# Side-chain changes in a nanobody against a Ner winged helix-turn-helix protein

A threonine on one helix, ringed by nonpolar side chains from the binder, marked the site on the target, a Ner winged helix-turn-helix DNA-binding domain-containing protein from Neisseriaceae. The binder was a 124-residue nanobody (VHH). Every structure was computed, and every verdict on binding was predicted from the modelled interface, not measured.

Target sequence: MHPEMIKARLRMAGYTLADVARMTNVDASAVRLALRKPSLSGEKAIATVMQKPLHELFPERWTKDGQRIRPRYRHLYEEAA

Starting nanobody: EVQLVESGGGLVKPGGSLRLSCAASGFTISTYVMAWFRQAPGKEREFVSAIFRSGGTLYADSVKGRFTISRDNAKNSLYLQMNSLRAEDTAVYYCAATSDSGVPIFEPSNLAYWGQGTLVTVSS

Predicted structure:
């Protein structure tokens, strides 16, 4: 899901990113970072509050069976541009 | 040694109210994410509500405005106040816990501890 859509849907449900961090006891910086870059704790916190699977929110970082895309291979996907 | 024991289930008419309790032992509930799940006959277990360590709460859309999760840290107990009950609320209700507040708690596999369940039947 596009980062701006994630923010918009959270706001429509009545949550800011700061609310997500406070509710889940995850660093606010980790939650904000998750919208731009891999952040394991931030991604899990957002998925919890939105009540959506990680692969729906972050399809480039999580497989459908719930596995993290390994960092060793991530630069191959990002640097292909 | 960790135990979660639910109580307060029963038979209630549509529009009625029930209050579920969950007594926890072997850990301090204020340091855990506490949650309620339910399982209707023939269906998968589904998320109902959670209370995080911070005291923040989360509700499934189907129960928002009707159910209220709370905890009493002094009694080490979790509660679910259920108002305006409907036939579709009929299920076995489970108390659950995890120490990892950053997991997607709506997935049952992410909860470490479970109670035995208490049956709620909403029938006219």
């Amino acid at each position: 899901m596009h980062p701006e859509m994630i923010k918009a849907r959270l706001r429509m449900a009545g949550y800011t990113l700061a609310d997500v961090a406070r509710m889940t006891n995850v660093d606010a910086s980790a939650v904000r970072l998750a919208l731009r870059k891999p952040s394991l704790s931030g991604e899990k916190a957002i998925a919890t509050v939105m009540q959506k699977p990680l692969h729906e929110l972050f399809p480039e970082r999580w497989t459908k069976d719930g596995q993290r895309i390994r960092p060793r291979y991530r630069h191959l996907y990002e640097e292909a541009a | 040694e960790v135990q979660l024991v639910e109580s307060g289930g029963g038979l209630v008419k549509p529009g009625g109210s029930l209050r579920l309790s969950c007594a926890a032992s072997g850990f301090t509930i204020s340091t855990y994410v506490m949650a309620w799940f339910r399982q209707a006959p023939g269906k998968e277990r589904e998320f109902v509500s959670a209370i995080f360590r911070s005291g923040g709460t989360l509700y499934a859309d189907s129960v928002k405005g009707r159910f209220t999760i709370s905890r009493d840290n002094a009694k080490n107990s979790l509660y679910l106040q259920m108002n305006s009950l409907r036939a579709e609320d009929t299920a076995v209700y489970y108390c659950a816990a995890t120490s990892d507040s950053g997991v997607p708690i709506f997935e049952p596999s992410n909860l470490a501890y479970w109670g035995q369940g208490t049956l709620v039947t909403v029938s006219s």

Numbering ran sequentially along each chain, and residues belong to the nanobody unless marked as the target's. The threonine, target Thr48, initially lay against Phe52 and Leu58 of CDR2 and Ile105 and Phe106 of CDR3, and it formed a hydrogen bond with the Val103 backbone. Nearby, target Gln51 met Leu58, Phe106 and framework Phe47. Each variant was built on the best design so far, called the template, and compared with it.

## 1. p.Phe52Ile + p.Pro104His + p.Phe106Pro

The combination p.Phe52Ile + p.Pro104His + p.Phe106Pro appeared detrimental to predicted binding. Phe52 and Phe106 had both rested on target Thr48, and Pro104 on target Lys44 and Leu54. The variant could not be placed reliably. Losing the aromatic rings may have mattered, but no change was isolated.

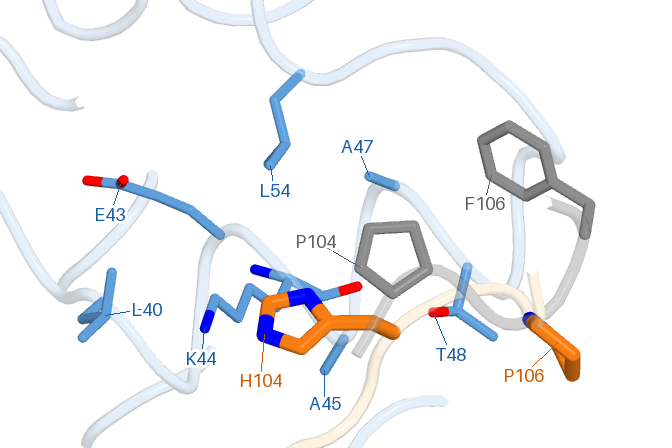
Changes p.Pro104His + p.Phe106Pro overlaid on the template pose near target Lys44, Thr48 and Leu54, with old side chains gray, new ones orange and target residues blue. Here and below, any dashes link polar atoms that lie close in one sampled model; only those that persist from model to model count as bonds in the text.

## 2. p.Phe52Tyr + p.Ser54Glu + p.Phe106Trp

If p.Phe52Tyr + p.Ser54Glu + p.Phe106Trp was introduced, binding was expected to be poorer. Both rings grew, and a long acidic side chain replaced Ser54, which had hydrogen-bonded to the backbone of target Arg22 and Met23. With no dependable structure, crowding could not be distinguished from lost hydrogen bonding.

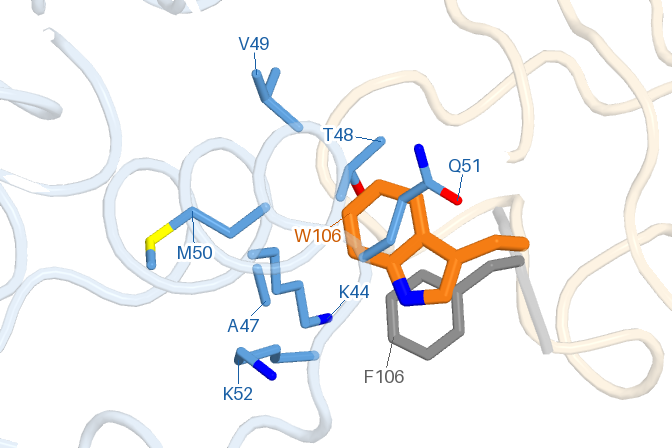
Change p.Phe106Trp overlaid on the template pose beside target Thr48, Gln51 and Lys52.

## 3. p.Ser54Met

As a result of p.Ser54Met, computed affinity decreased. Methionine lacks the hydroxyl with which this CDR2 serine had engaged the target backbone. The binding mode was unresolved, but a long nonpolar chain seemed ill suited to that end of the target helix.

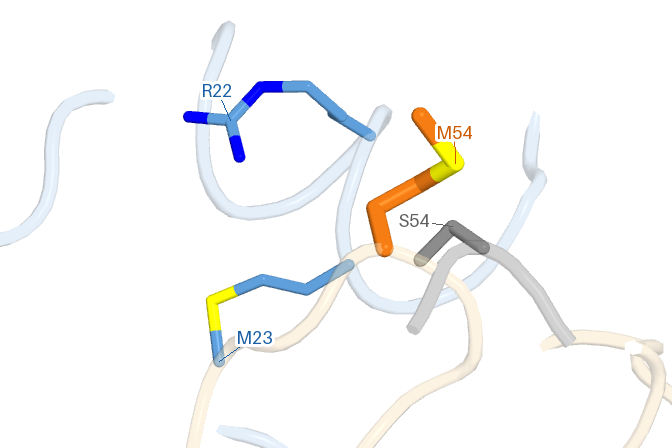
Change p.Ser54Met beside target Arg22 and Met23.

## 4. p.Ser54Asn

Predicted binding under p.Ser54Asn was improved, and this variant became the template. Asn54 packed against target Met23 in place of the serine's hydrogen bonds. Elsewhere, the Thr57 backbone gained a hydrogen bond to target Tyr15, and Ser101 settled against target Thr24. Leu58 and Ile105 lost contact with target Thr48, as did Pro104 with target Leu54. The compact amide may therefore have helped by shifting how the loops sat.

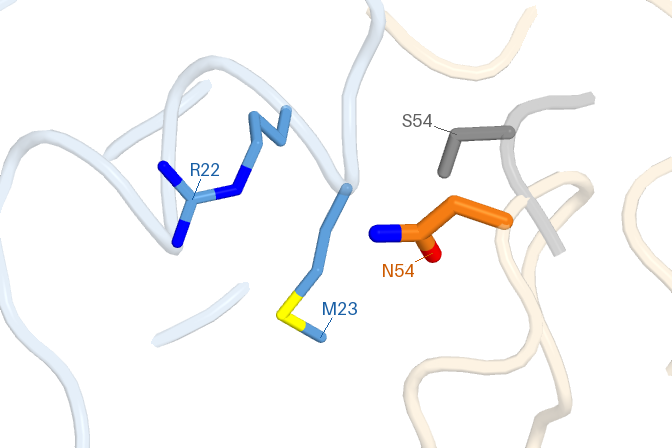
Change p.Ser54Asn beside target Arg22 and Met23.

## 5. p.Asn54Gly + p.Ser101Tyr + p.Gly102Asn

The set p.Asn54Gly + p.Ser101Tyr + p.Gly102Asn appeared strongly detrimental to modelled binding. It removed the side chain lying on target Met23 and put a bulky ring where Ser101 had bonded to the backbone of target Thr24. Gly102 had only grazed the target. No trustworthy pose emerged, and the loss could not be apportioned.

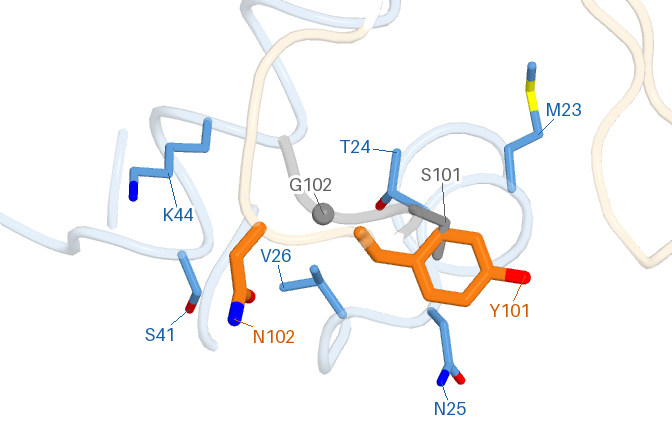
Changes p.Ser101Tyr + p.Gly102Asn overlaid on the template pose near target Thr24, Val26, Ser41 and Lys44.

## 6. p.Asn54Leu + p.Gly56Leu + p.Ser101Asn

With p.Asn54Leu + p.Gly56Leu + p.Ser101Asn in place, binding was predicted to be far poorer. Asn54 had leaned on target Met23, Gly56 had brushed it, and Ser101 had engaged target Thr24. Extra bulk around this helix end was a possible cause, although the variant's position remained uncertain.

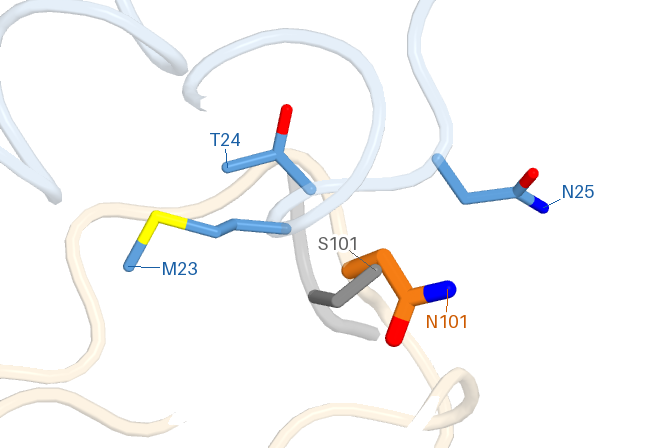
Change p.Ser101Asn near target Met23, Thr24 and Asn25.

## 7. p.Leu58Pro

Following p.Leu58Pro, predicted affinity fell sharply. Leu58 of CDR2 had spanned target Tyr15, Val49 and Gln51, and no convincing complex was obtained without it. Proline has less reach and no backbone NH, so it may have both removed packing and distorted the strand whose flanking residues hydrogen-bonded to the target.

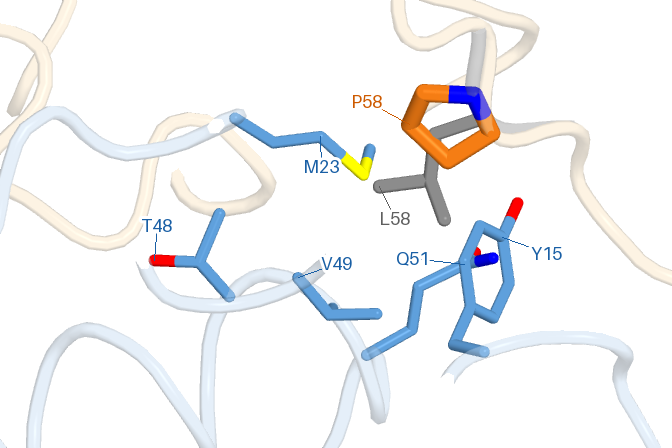
Change p.Leu58Pro overlaid on the template pose among target Tyr15, Val49 and Gln51.

## 8. p.Ser99Asp + p.Gly102Asn + p.Pro104Leu

Modelled binding under p.Ser99Asp + p.Gly102Asn + p.Pro104Leu was greatly improved, and all three CDR3 changes entered the template. Where glycine had scarcely reached the surface, Asn102 lay against target Val26, Ser41 and Lys44. It hydrogen-bonded to the backbone of target Ser41 and, through its own backbone, to target Lys44. Leu104 kept the proline's contact with target Lys44 and extended to the nonpolar target Ala47 and Leu54. Position 99 made no lasting contact before or after, and Ser101 lost its hydrogen bond to target Thr24. This variant alone could not divide the credit.

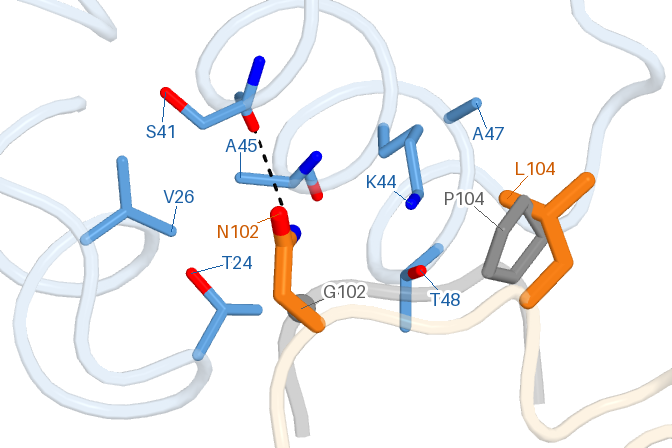
Changes p.Gly102Asn + p.Pro104Leu near target Val26, Ser41, Lys44 and Ala47.

## 9. p.Asn102Gly

The reversion p.Asn102Gly appeared detrimental to predicted binding. Glycine gave up the asparagine's packing and hydrogen bonds and only skimmed target Thr24 and Lys44. Ser101 recovered its bond to the backbone of target Thr24, evidently without compensating. This isolated a contribution from Asn102.

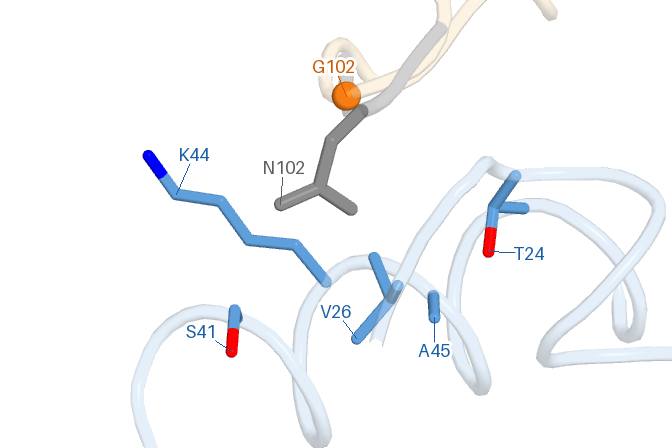
Change p.Asn102Gly near target Thr24, Val26, Ser41 and Lys44.

## 10. p.Leu104Ser

If p.Leu104Ser was made, binding was expected to be much poorer. Leu104 had covered target Lys44, Ala47 and Leu54, whereas the serine variant had no well-defined placement. A small hydroxyl side chain probably could not bury the hydrocarbon surface these residues offer.

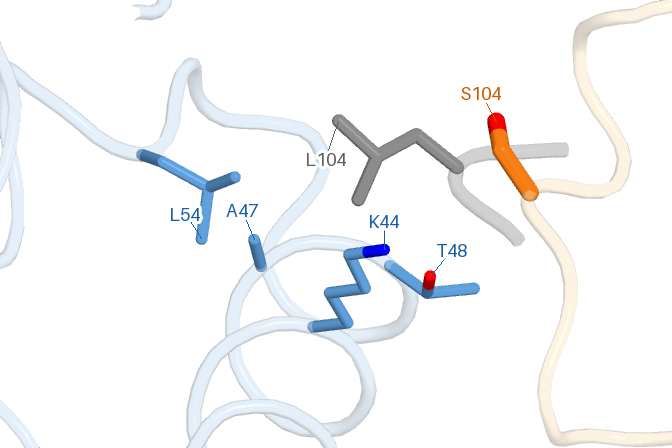
Change p.Leu104Ser beside target Lys44, Ala47 and Leu54.

## 11. p.Ser101Asn

As a result of p.Ser101Asn, computed affinity decreased steeply. Asn101 still touched target Thr24, as serine had, but Asn54 parted from target Met23 and Asn102 from target Val26. The larger side chain may have displaced parts of both loops, suggesting little spare room at this position.

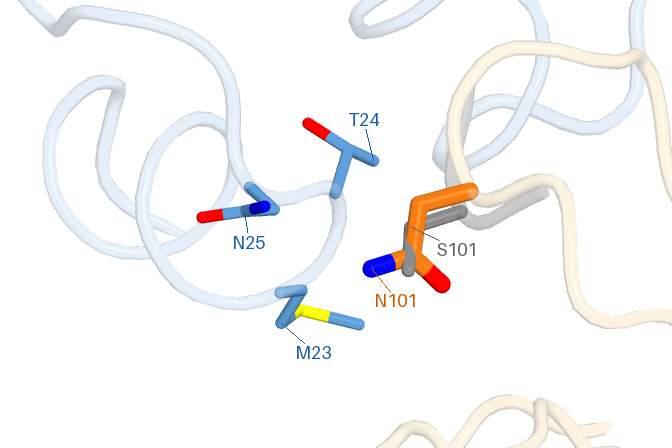
Change p.Ser101Asn beside target Met23, Thr24 and Asn25.

## 12. p.Asn54Met

Predicted binding under p.Asn54Met was severely impaired. Met54 lost the packing against target Met23 and made only glancing contact with target Arg22, although Ser101 regained its bond to the target Thr24 backbone. Methionine had now fared worse than both serine and asparagine, consistent with a preference for a short polar side chain.

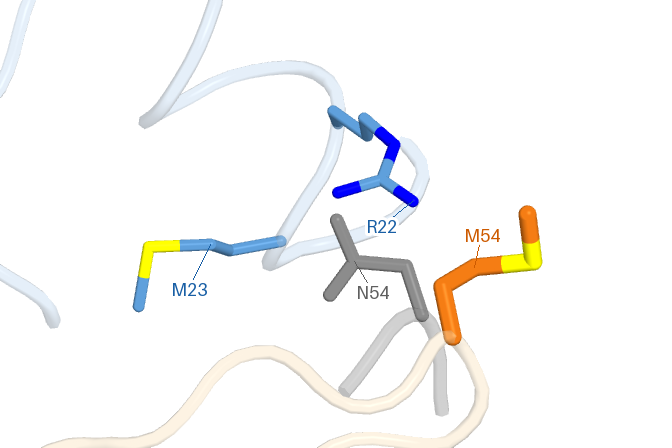
Change p.Asn54Met beside target Arg22 and Met23.

## 13. p.Asn54His + p.Tyr59Trp + p.Leu104Gly

Together, p.Asn54His + p.Tyr59Trp + p.Leu104Gly appeared highly detrimental to modelled binding. Larger side chains replaced Asn54, at target Met23, and Tyr59, whose backbone had bonded to target Gln51, while the leucine side chain at target Ala47 and Leu54 was removed. No reliable complex resulted. Variant 10 made loss of the leucine a plausible contributor, without excluding the other changes.

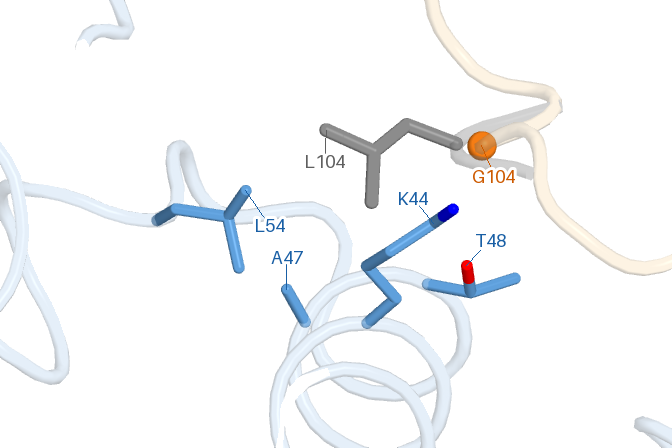
Change p.Leu104Gly overlaid on the template pose near target Lys44, Ala47 and Leu54.

## 14. p.Phe106His

Once p.Phe106His was made, binding was predicted to be poorer. Phe106 had stretched across target Thr48, Gln51 and Lys52, and histidine retained only the glutamine. Asn102 also rearranged, gaining packing with target Thr24 and Ala45 and a bond to the latter's backbone while losing its packing with target Ser41. The smaller, more polar ring probably covered its patch less well.

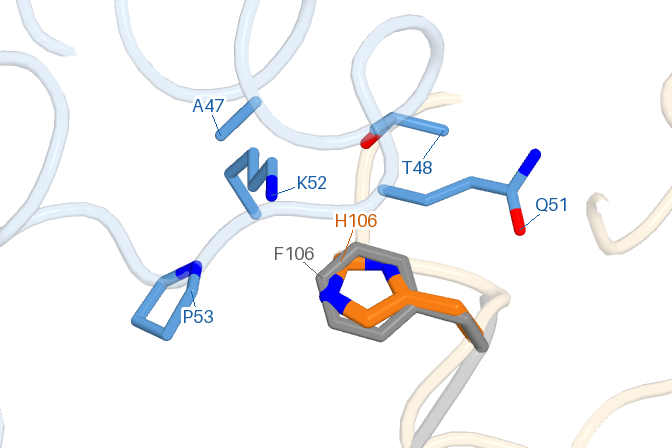
Change p.Phe106His beside target Thr48, Gln51 and Lys52.

## 15. p.Asn102Leu

With p.Asn102Leu, modelled affinity decreased. Leucine preserved the packing against target Val26, Ser41 and Lys44 but lost the asparagine's hydrogen bonds, while Ser101 again bonded to the target Thr24 backbone. Because leucine and asparagine are similar in shape, the comparison suggested that polar bonding mattered here beyond filling space.

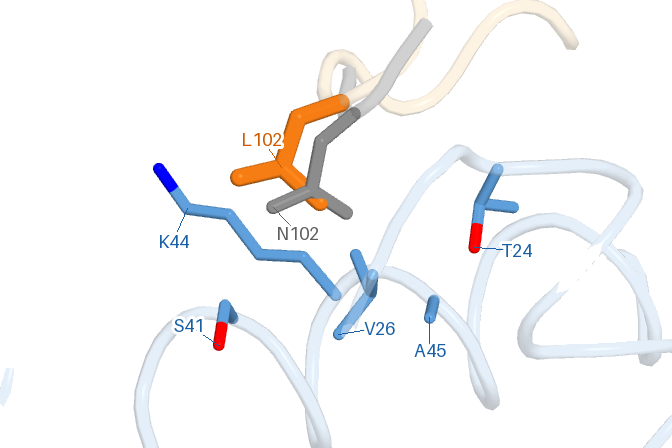
Change p.Asn102Leu near target Val26, Ser41 and Lys44.

## 16. p.Thr98Asp + p.Asn102Asp + p.Val103Ile

Computed binding under p.Thr98Asp + p.Asn102Asp + p.Val103Ile was greatly impaired. Thr98 had made no persistent target contact, and Val103 had bonded to target Thr48 through its backbone. Unlike Asn102, a charged aspartate side chain could not donate a hydrogen bond to the backbone of target Ser41. That explanation remained tentative, since the changes came together and the pose was undetermined.

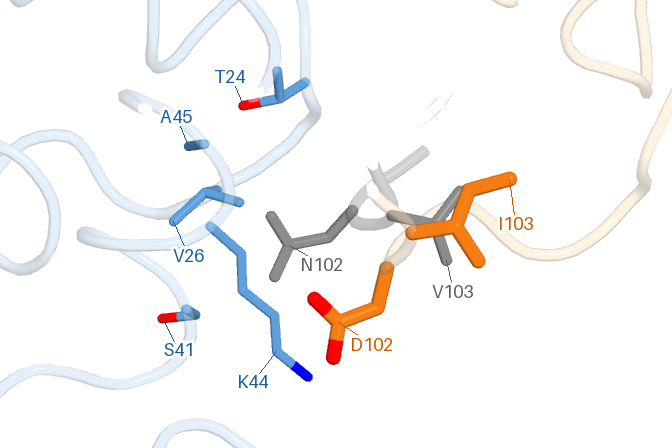
Changes p.Asn102Asp + p.Val103Ile near target Val26, Ser41, Lys44 and Ala45.

## The final design and the target's preferences

Variant 8 was the best overall. It carried p.Ser54Asn + p.Ser99Asp + p.Gly102Asn + p.Pro104Leu, had a confidently modelled interface, and was predicted to bind far better than the starting nanobody.

Final nanobody: EVQLVESGGGLVKPGGSLRLSCAASGFTISTYVMAWFRQAPGKEREFVSAIFRNGGTLYADSVKGRFTISRDNAKNSLYLQMNSLRAEDTAVYYCAATDDSNVLIFEPSNLAYWGQGTLVTVSS

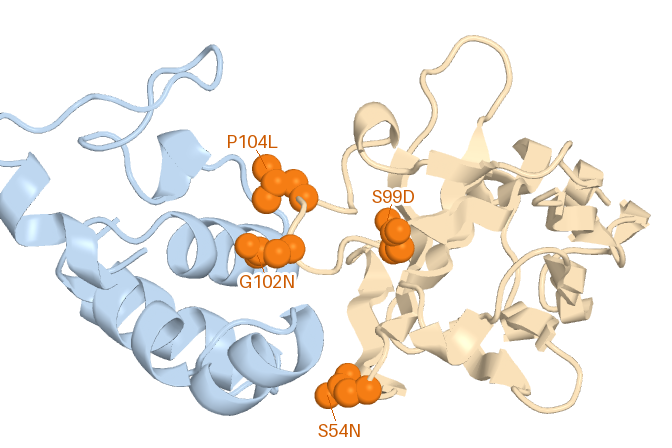
The whole final complex, with the target pale blue, the nanobody pale orange and side chains differing from the start as orange spheres.

The predictions favored nonpolar cover around target Thr48 and Gln51, supplied in the final model by Phe47, Phe52, Leu58, Ile105 and Phe106, with Leu104 reaching target Ala47 and Leu54. Single changes supported leucine at 58 and 104 and phenylalanine at 106, while the other positions were never tested alone. The backbones of Thr57, Tyr59 and Val103 hydrogen-bonded to target Tyr15, Gln51 and Thr48, respectively, and framework Lys64 bonded to the backbone of target Ala13.

Beside this core, the predictions favored compact polar side chains: asparagine at 54 against target Met23, a small serine at 101 against target Thr24, and asparagine at 102, which both packed and hydrogen-bonded at target Ser41 and Lys44. Any role for Asp99 remained unestablished. They disfavored methionine at 54, proline at 58, added bulk at 101, glycine or leucine at 102, a small polar residue at 104, and histidine at 106.